The binder covered a surface of helices, strands and loops on a Ceratobasidiaceae protein containing an opioid growth factor receptor (OGFr) conserved domain. There, hydrophobic side chains lay among glutamates and other polar groups. The binder was a nanobody, and residues are numbered sequentially along each chain rather than by an antibody scheme. All structures and binding outcomes were computed predictions, not measurements.

Target sequence: MLAHPLTEYEIEEITSSPTILLRVRRAYELMLDFYGMELLDTESGLIGRKEDGWEERYHNLTYSSHNNLRITRILKCLSILSYPHYAAPFVLHVLNEQSEHGLLKAPAIQNSLDKWWANCNRNDQERETVQDVISRIRDKSNKWVFTQTMYEQMIHSRETQGALVIPE

Starting nanobody: QVQLVESGGGLVQAGGSLRLSCAASGSIFVIYEMGWYRQAPGKQRELVAAINSDGDLTYADSVKGRFTISRDNAKNTVYLQMNSLKPGDTAVYYCNLKQRRPTDITSYWGQGTQVTVSS

A model of the two together, with the target as the first chain:
């Protein structure tokens, strides 16, 4: 991924090149695989566990602090380029794993997600909606569980309702 | 949350043909595989044919060359063209959909459609 902020000219060159955009998506897919995840649907950005070996990869993500900056930079890059719709599915997948499955809950991951990853999304409505999910999960007095079904429904709501919507 | 509706079953003479259809609806995100299974009285349910997301086809040996599976991705519908039917093909045919979900793979089954092949 890129080491510094892209200029407007560089963004225009990249977004007008199908070959370069495919390489950006490929890099994202490799990052996901390294961390035990997989891009299940390229159109919606839906994320899931990779079929095999995800548990060990999650362990590595949990205990290696340098991953947090790399993830933040990749999410920012996707949001600027032709993949702005990929940021929310990544954050929501991790929130689903934390809330429903008790995974990826290390304090460093929670802090990076809440402070950095969730704020990479340039879509204000989506960013605010994801912040609402975070608030509900982090509220210790709340017994609300952010389930796999809710995650799937939120991603689907972009198609059916034109926005990222938390299901009742 | 996913509904599978089979159609096209019925009674047919040996040597005849039938075309089964299965339409999937509901909360469908990522289809991992769709296919057909069958179960005759007193026997275990067995795979007949399947098509995965890459378009790879799988057929039971007993139906190769006679049955053809195909799908319409726009309609989330899978078809089974059954030619040269034999009395041994008599069974309830079940549609199966495997959906790849973020933390698991979930199987959904239809209610089944009877295929009866008379001598």
């Amino acid at each position: 991924m890129l080491a510094h902020p892209l200029t407007e000219y560089e963004i225009e060159e990249i977004t007008s090149s199908p070959t370069i955009l495919l390489r950006v998506r490929r890099a994202y897919e490799l990052m996901l695989d390294f961390y035990g995840m997989e891009l299940l649907d390229t159109e919606s950005g839906l994320i899931g566990r990779k079929e095999d070996g995800w548990e060990e990869r999650y362990h590595n993500l949990t205990y290696s602090s340098h991953n947090n900056l790399r993830i933040t930079r990749i999410l920012k890059c996707l949001s600027i380029l032709s993949y702005p719709h990929y940021a929310a599915p990544f954050v929501l997948h991790v929130l689903n794993e934390q809330s429903e499955h008790g995974l990826l809950k290390a304090p460093a991951i929670q802090n990076s997600l809440d402070k950095w990853w969730a704020n990479c999304n340039r879509n204000d409505q989506e960013r605010e909606t994801v912040q609402d999910v975070i608030s509900r999960i982090r509220d210790k007095s709340n017994k609300w569980v952010f389930t796999q079904t809710m995650y799937e429904q939120m991603i689907h709501s972009r198609e059916t309702q034109g926005a990222l919507v938390i299901p009742e | 949350q996913v509904q599978l509706v089979e159609s096209g079953g019925g009674l047919v003479q040996a040597g005849g043909s039938l075309r089964l259809s299965c339409a999937a609806s509901g909360s469908i995100f990522v289809i991992y595989e769709m296919g057909w299974y069958r179960q005759a009285p007193g026997k275990q349910r067995e795979l007949v044919a399947a098509i995965n997301s890459d378009g790879d086809l799988t057929y039971a040996d007993s139906v190769k060359g006679r049955f053809t599976i195909s799908r319409d991705n726009a309609k989330n519908t899978v078809y089974l063209q059954m030619n040269s039917l034999k009395p041994g093909d008599t069974a309830v045919y079940y549609c199966n959909l495997k959906q790849r979900r973020p933390t698991d793979i979930t199987s959904y089954w239809g209610q089944g459609t009877q295929v009866t092949v008379s001598s």

In the starting model, the binder's CDR1 rested against the target's Leu40, Leu46, Glu152 and His156. CDR3 ran from the target's Glu38 and Glu51, past Arg49, to the helix bearing Gln148 and Glu152. Each mutant was made from the running best, initially the starting nanobody, and compared with it.

V30I lengthened the binder's Val30 in CDR1, which lay against the target's Leu40. The predicted effect on binding was essentially null, and the edit was not kept. Ile30 still touched Leu40, while the binder's Phe29 lost the target's Leu46. The extra carbon apparently found nothing useful to fill.

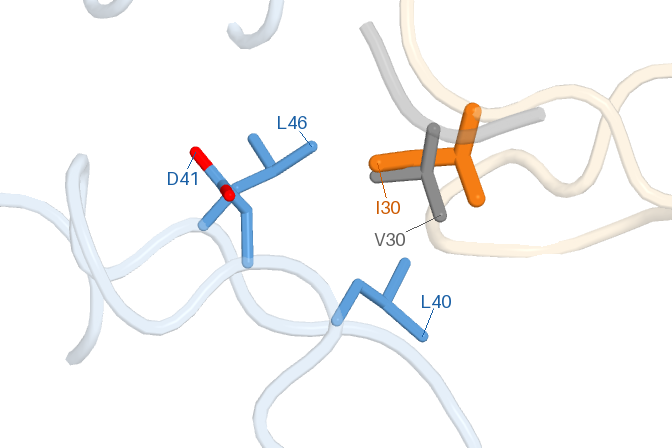
V30I near the target's Leu40, Asp41 and Leu46, with the old side chain in gray, the new one in orange and target residues in blue. Dashes in these pictures mark polar contacts in a single prediction; the text follows the consensus of the predictions, so the two can differ.

Y32R and R101W were made together. The binder's Tyr32 in CDR1 had grazed the target's Glu51, while Arg101 in CDR3 lay against Gln148 and Glu152, hydrogen-bonding to Thr149 and forming a salt bridge with Glu152. The mutant's affinity was estimated to be far lower than that of the running best. No reliable binding mode emerged. Loss of the salt bridge was a plausible cause, although this mutant could not separate the edits.

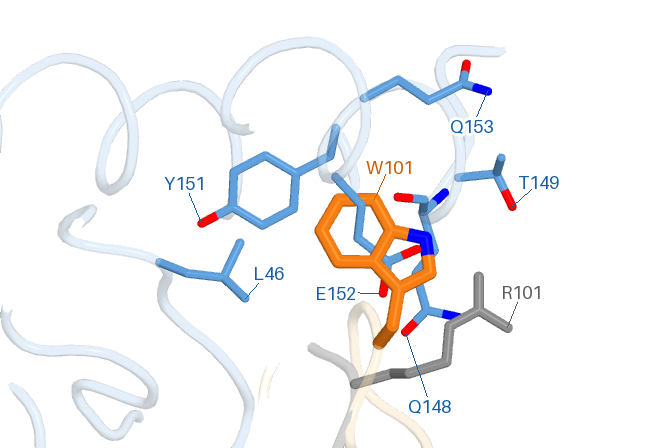
R101W overlaid on the earlier pose, near the target's Gln148, Thr149 and Glu152.

T103S removed a methyl group from Thr103 in CDR3, which contacted and hydrogen-bonded to the target's Arg49, His101 and Gln148. After this edit, the predicted affinity was higher, and the mutant became the running best. Ser103 kept the Gln148 bonds and still leaned on Arg49, but lost His101 and the hydrogen bond to Arg49. In CDR1, the backbone of Gly26 gained a bond to the target's His156, and Phe29 reached Ser44. The smaller residue may have let both loops settle more comfortably.

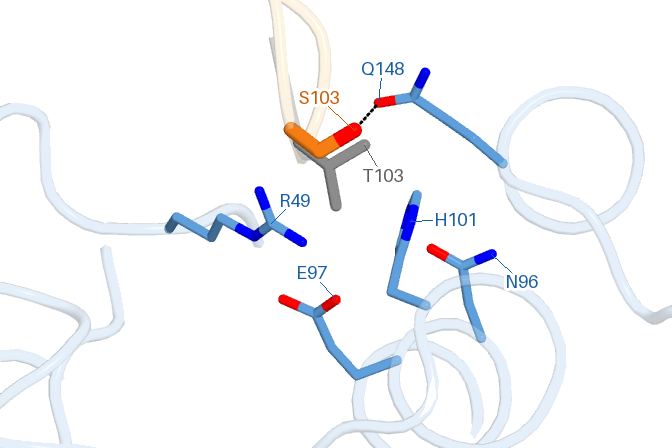
T103S with the target's Arg49, His101 and Gln148.

P102M replaced Pro102 in CDR3, which nestled against the target's Gln148, Tyr151 and Glu152 and shared a main-chain hydrogen bond with Arg49. Predicted affinity was severely compromised. The mutant could not be placed with confidence. Methionine is hydrophobic but long and flexible, and probably could neither fit the same space nor brace the loop as proline did.

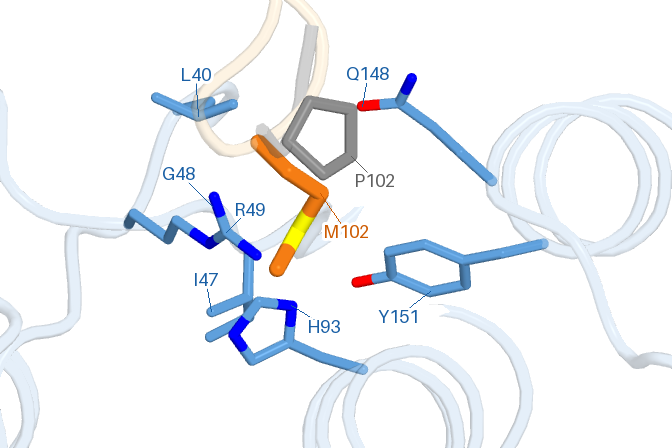
P102M overlaid on the earlier pose, near the target's Arg49, Gln148 and Tyr151.

R101E reversed the charge of the binder's Arg101, the partner of the target's Gln148, Thr149 and Glu152. With this modification, predicted affinity fell sharply. No dependable pose was found, likely because a carboxylate would face Glu152 and replace attraction with repulsion.

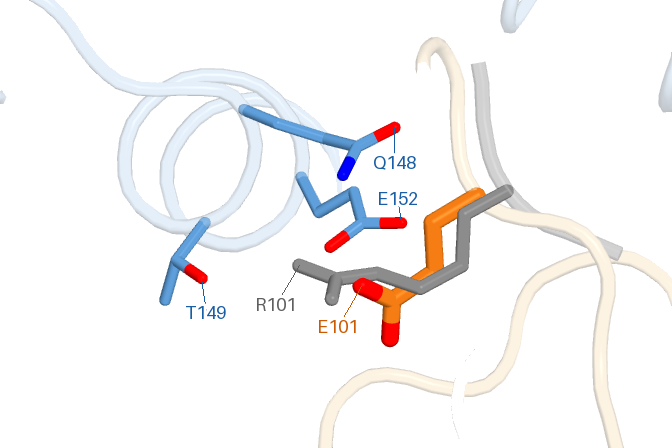
R101E overlaid on the earlier pose, near the target's Gln148, Thr149 and Glu152.

D104N neutralized Asp104 in CDR3, which hydrogen-bonded to the target's Gln148. The computed effect on binding was favorable, and the edit joined T103S in the running best. Asn104 made the same bond, so the contacts did not explain the gain. Shedding a negative charge may have suited this glutamate-rich surface.

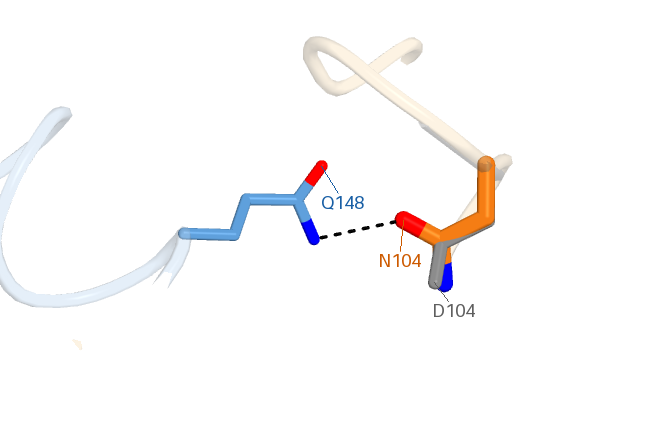
D104N beside the target's Gln148.

L57I shifted the branch point of Leu57 in CDR2, which had no persistent contact with the target. The mutant's affinity was estimated to be close to that of the running best, and it was set aside. Ile57 also stayed clear of the target, which probably accounted for the indifference.

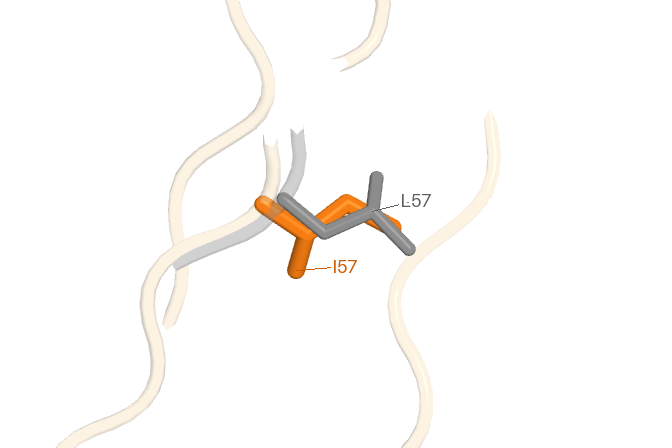
L57I, with no target residue near enough to be drawn.

I28L was combined with V30I in CDR1, where Ile28 had no lasting target contact and Val30 touched the target's Leu40. After these edits, the predicted affinity was lower. Leu28 remained out of contact and Ile30 additionally reached Asp41. However, the binder's Gly26 lost its bond to His156, and Phe29 lost Ser44 and Ile155, suggesting that the loop had shifted. V30I alone had been neutral in the starting nanobody, so I28L or the combination may have been responsible.

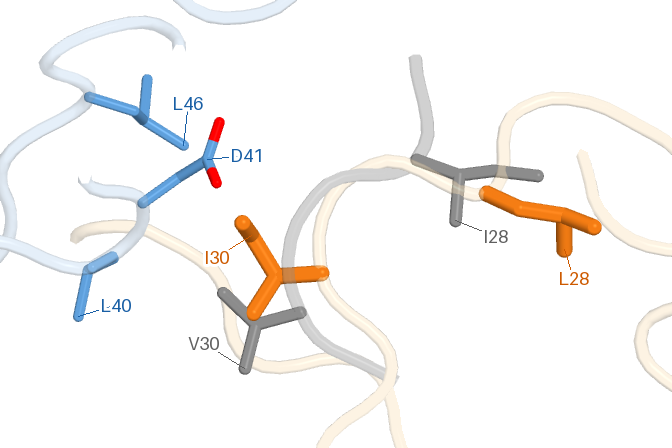
V30I and I28L, with the target's Leu40, Asp41 and Leu46.

S27N put an amide in place of Ser27 in CDR1, which sat against the target's Glu152 and His156. Modelled affinity was compromised. Asn27 held no stable contact, and the neighboring Gly26 lost its bond to His156. The longer side chain may have fitted poorly against the helix.

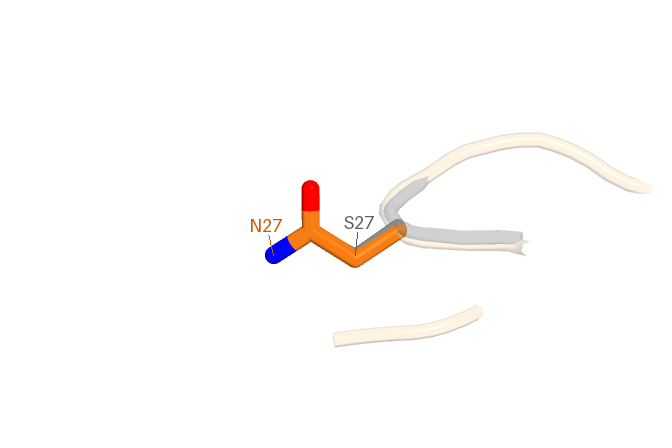
S27N, with the previous binder overlaid on the new pose and no target residue within drawing range.

R100G removed the side chain of Arg100 in CDR3. This arginine formed salt bridges with the target's Glu38 and Glu51, lay along Leu40 and hydrogen-bonded to the backbone of Arg49. Through this edit, predicted affinity dropped steeply. The complex had no credible arrangement, presumably because glycine could replace none of those side-chain interactions.

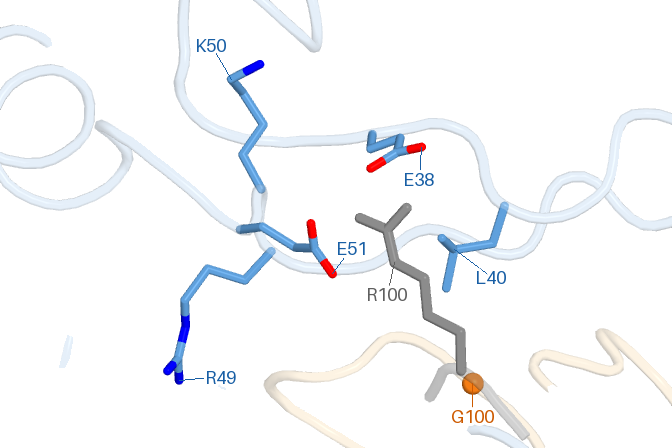
R100G with the target's Glu38, Leu40, Arg49 and Glu51.

S27L introduced a larger, nonpolar residue where the binder's Ser27 met the target's Glu152 and His156. The predicted effect on binding was unfavorable. The binder adopted a different pose, in which Leu27 only brushed those residues. Together with S27N, this suggested limited room for longer side chains, whether polar or not.

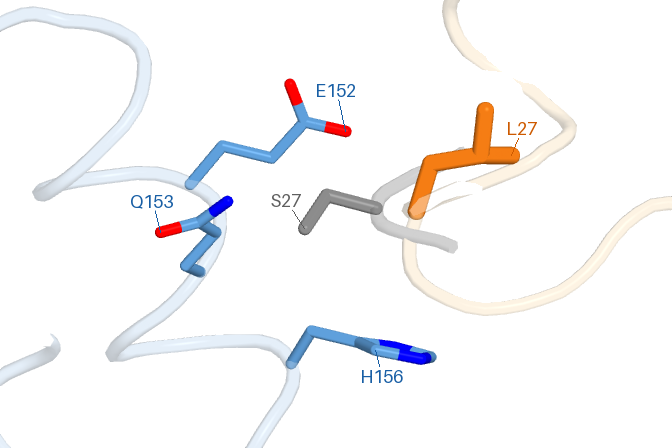
S27L near the target's Glu152, Gln153 and His156.

P102D placed an acid at the binder's Pro102, which bonded to the target's Arg49 backbone and fitted against Gln148, Tyr151 and Glu152. The mutant's affinity was estimated to be far below that of the running best. Its position on the target was unresolved. A partly buried charge near Glu152 could be costly, but the similar result with methionine pointed to the loss of proline's shape and rigidity.

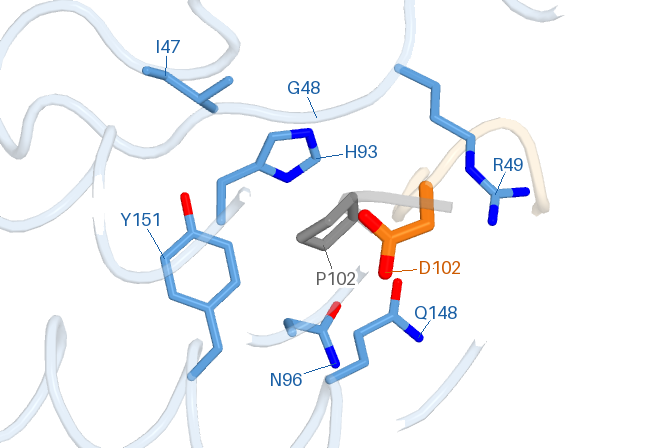
P102D overlaid on the earlier pose, near the target's Arg49, Gln148 and Tyr151.

R100G and R101Y together replaced the binder's arginines that paired with the target's Glu38 and Glu51, and with Glu152, respectively. After these edits, the predicted affinity was much lower. No convincing complex was obtained. R100G alone had caused a loss of this kind, so the pair revealed little about tyrosine.

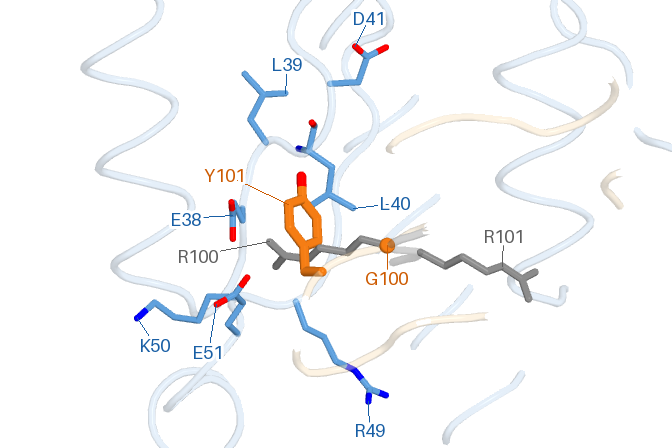
R101Y and R100G overlaid on the earlier pose, with the target's Glu38, Leu40, Arg49 and Glu51.

R101Y alone exchanged the binder's Arg101, which engaged the target's Gln148, Thr149 and Glu152, for an aromatic residue. Computed affinity was heavily compromised. The pose was again uncertain. Tyrosine can pack and donate a hydrogen bond, so its result, like that of glutamate, implied a need for arginine's positive charge and reach.

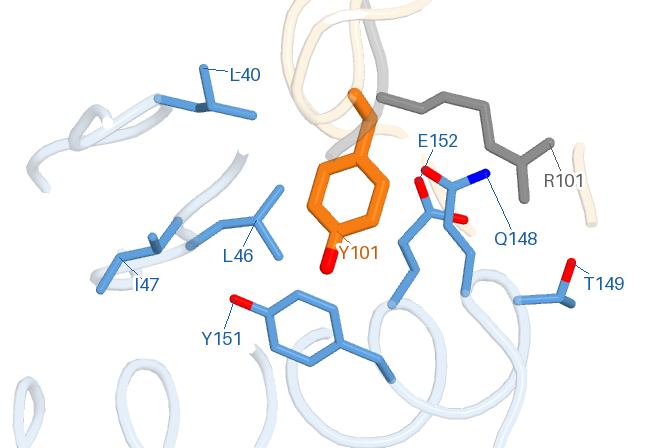
R101Y overlaid on the earlier pose, near the target's Gln148, Thr149 and Glu152.

F29T shrank Phe29 in CDR1, whose ring lay among the target's Ser44, Leu46, Glu152, Ile155 and His156. With this modification, predicted affinity held about steady, and the running best was retained. Thr29 made no consistent contact, and the binder took a different pose. The contacts did not explain this tolerance, although the new arrangement may have compensated for the missing ring.

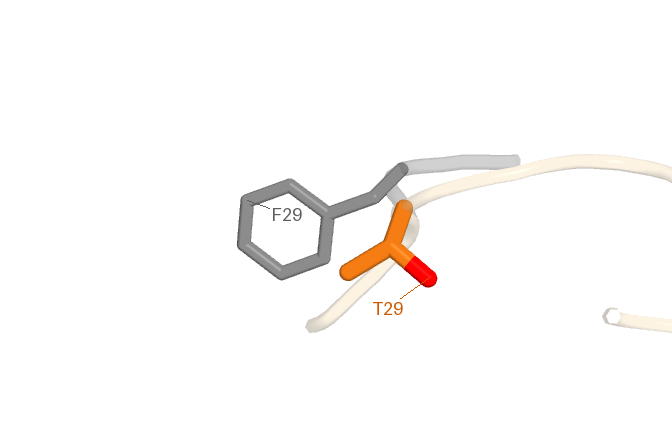
F29T, with the previous binder overlaid on the new pose and no target residue close enough to show.

S27T and Y32K were paired in CDR1. Ser27 touched the target's Glu152 and His156, whereas Tyr32 by then had no regular target contact. The predicted effect on binding was favorable, and both edits entered the running best. Thr27 preserved serine's contacts, and Lys32 just reached Glu51. Threonine may have filled the site better while remaining short, and lysine may have added attraction to the acidic surface, but neither edit was tested alone.

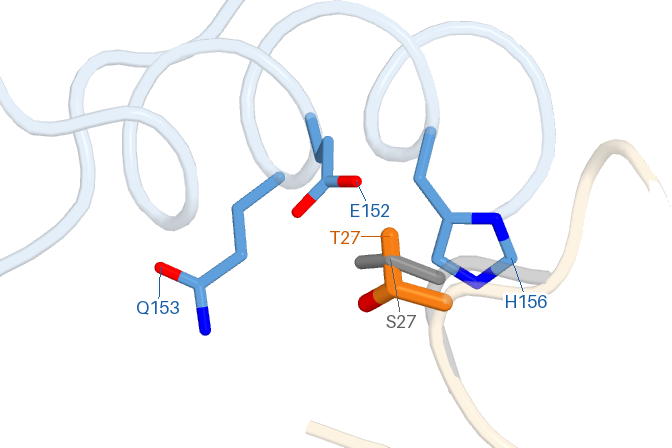
S27T with the target's Glu152, Gln153 and His156.

R100M substituted a long, uncharged side chain for the binder's Arg100, which bridged the target's Glu38 and Glu51 and contacted Leu40 and the Arg49 backbone. The mutant's affinity was estimated to be far lower than that of the running best. No trustworthy pose resulted. As with glycine, the likely cause was the missing guanidinium group, for which nonpolar bulk could not substitute.

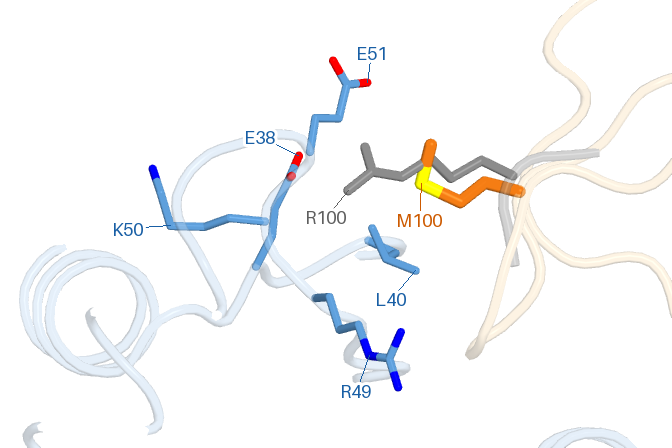
R100M overlaid on the earlier pose, near the target's Glu38, Leu40, Arg49 and Glu51.

The best design overall carried S27T, Y32K, T103S and D104N. It was predicted to bind far better than the starting nanobody, with moderate confidence in the modelled interface.

Final nanobody: QVQLVESGGGLVQAGGSLRLSCAASGTIFVIKEMGWYRQAPGKQRELVAAINSDGDLTYADSVKGRFTISRDNAKNTVYLQMNSLKPGDTAVYYCNLKQRRPSNITSYWGQGTQVTVSS

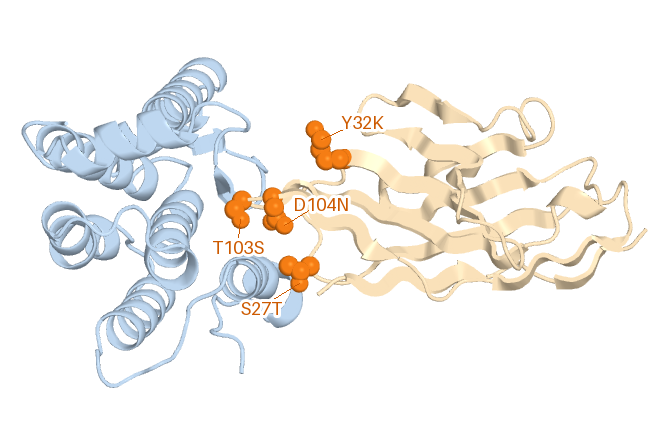
The final complex, with the target in pale blue, the binder in pale orange and side chains differing from the start as orange spheres.

For this target, the predictions favored an interface carried by the binder's Arg100, Arg101 and Pro102. The first arginine paired with the target's Glu38 and Glu51, the second with Glu152, and the compact proline sat against Tyr151 while bonding to the Arg49 backbone. Small, neutral, polar residues were preferred next, with Ser103 and Asn104 hydrogen-bonding to the target's Gln148.

In CDR1, the predictions favored a short hydroxyl-bearing residue at position 27, facing the target's Glu152 and His156, and possibly lysine at position 32. Phe29 and Val30 covered the target's hydrophobic patch, although the ring was replaceable with a change of pose and isoleucine at 30 offered no gain. The changes to avoid were replacing either arginine or the proline, placing an acid at 101, 102 or 104, lengthening the side chain at 27, and combining I28L with V30I.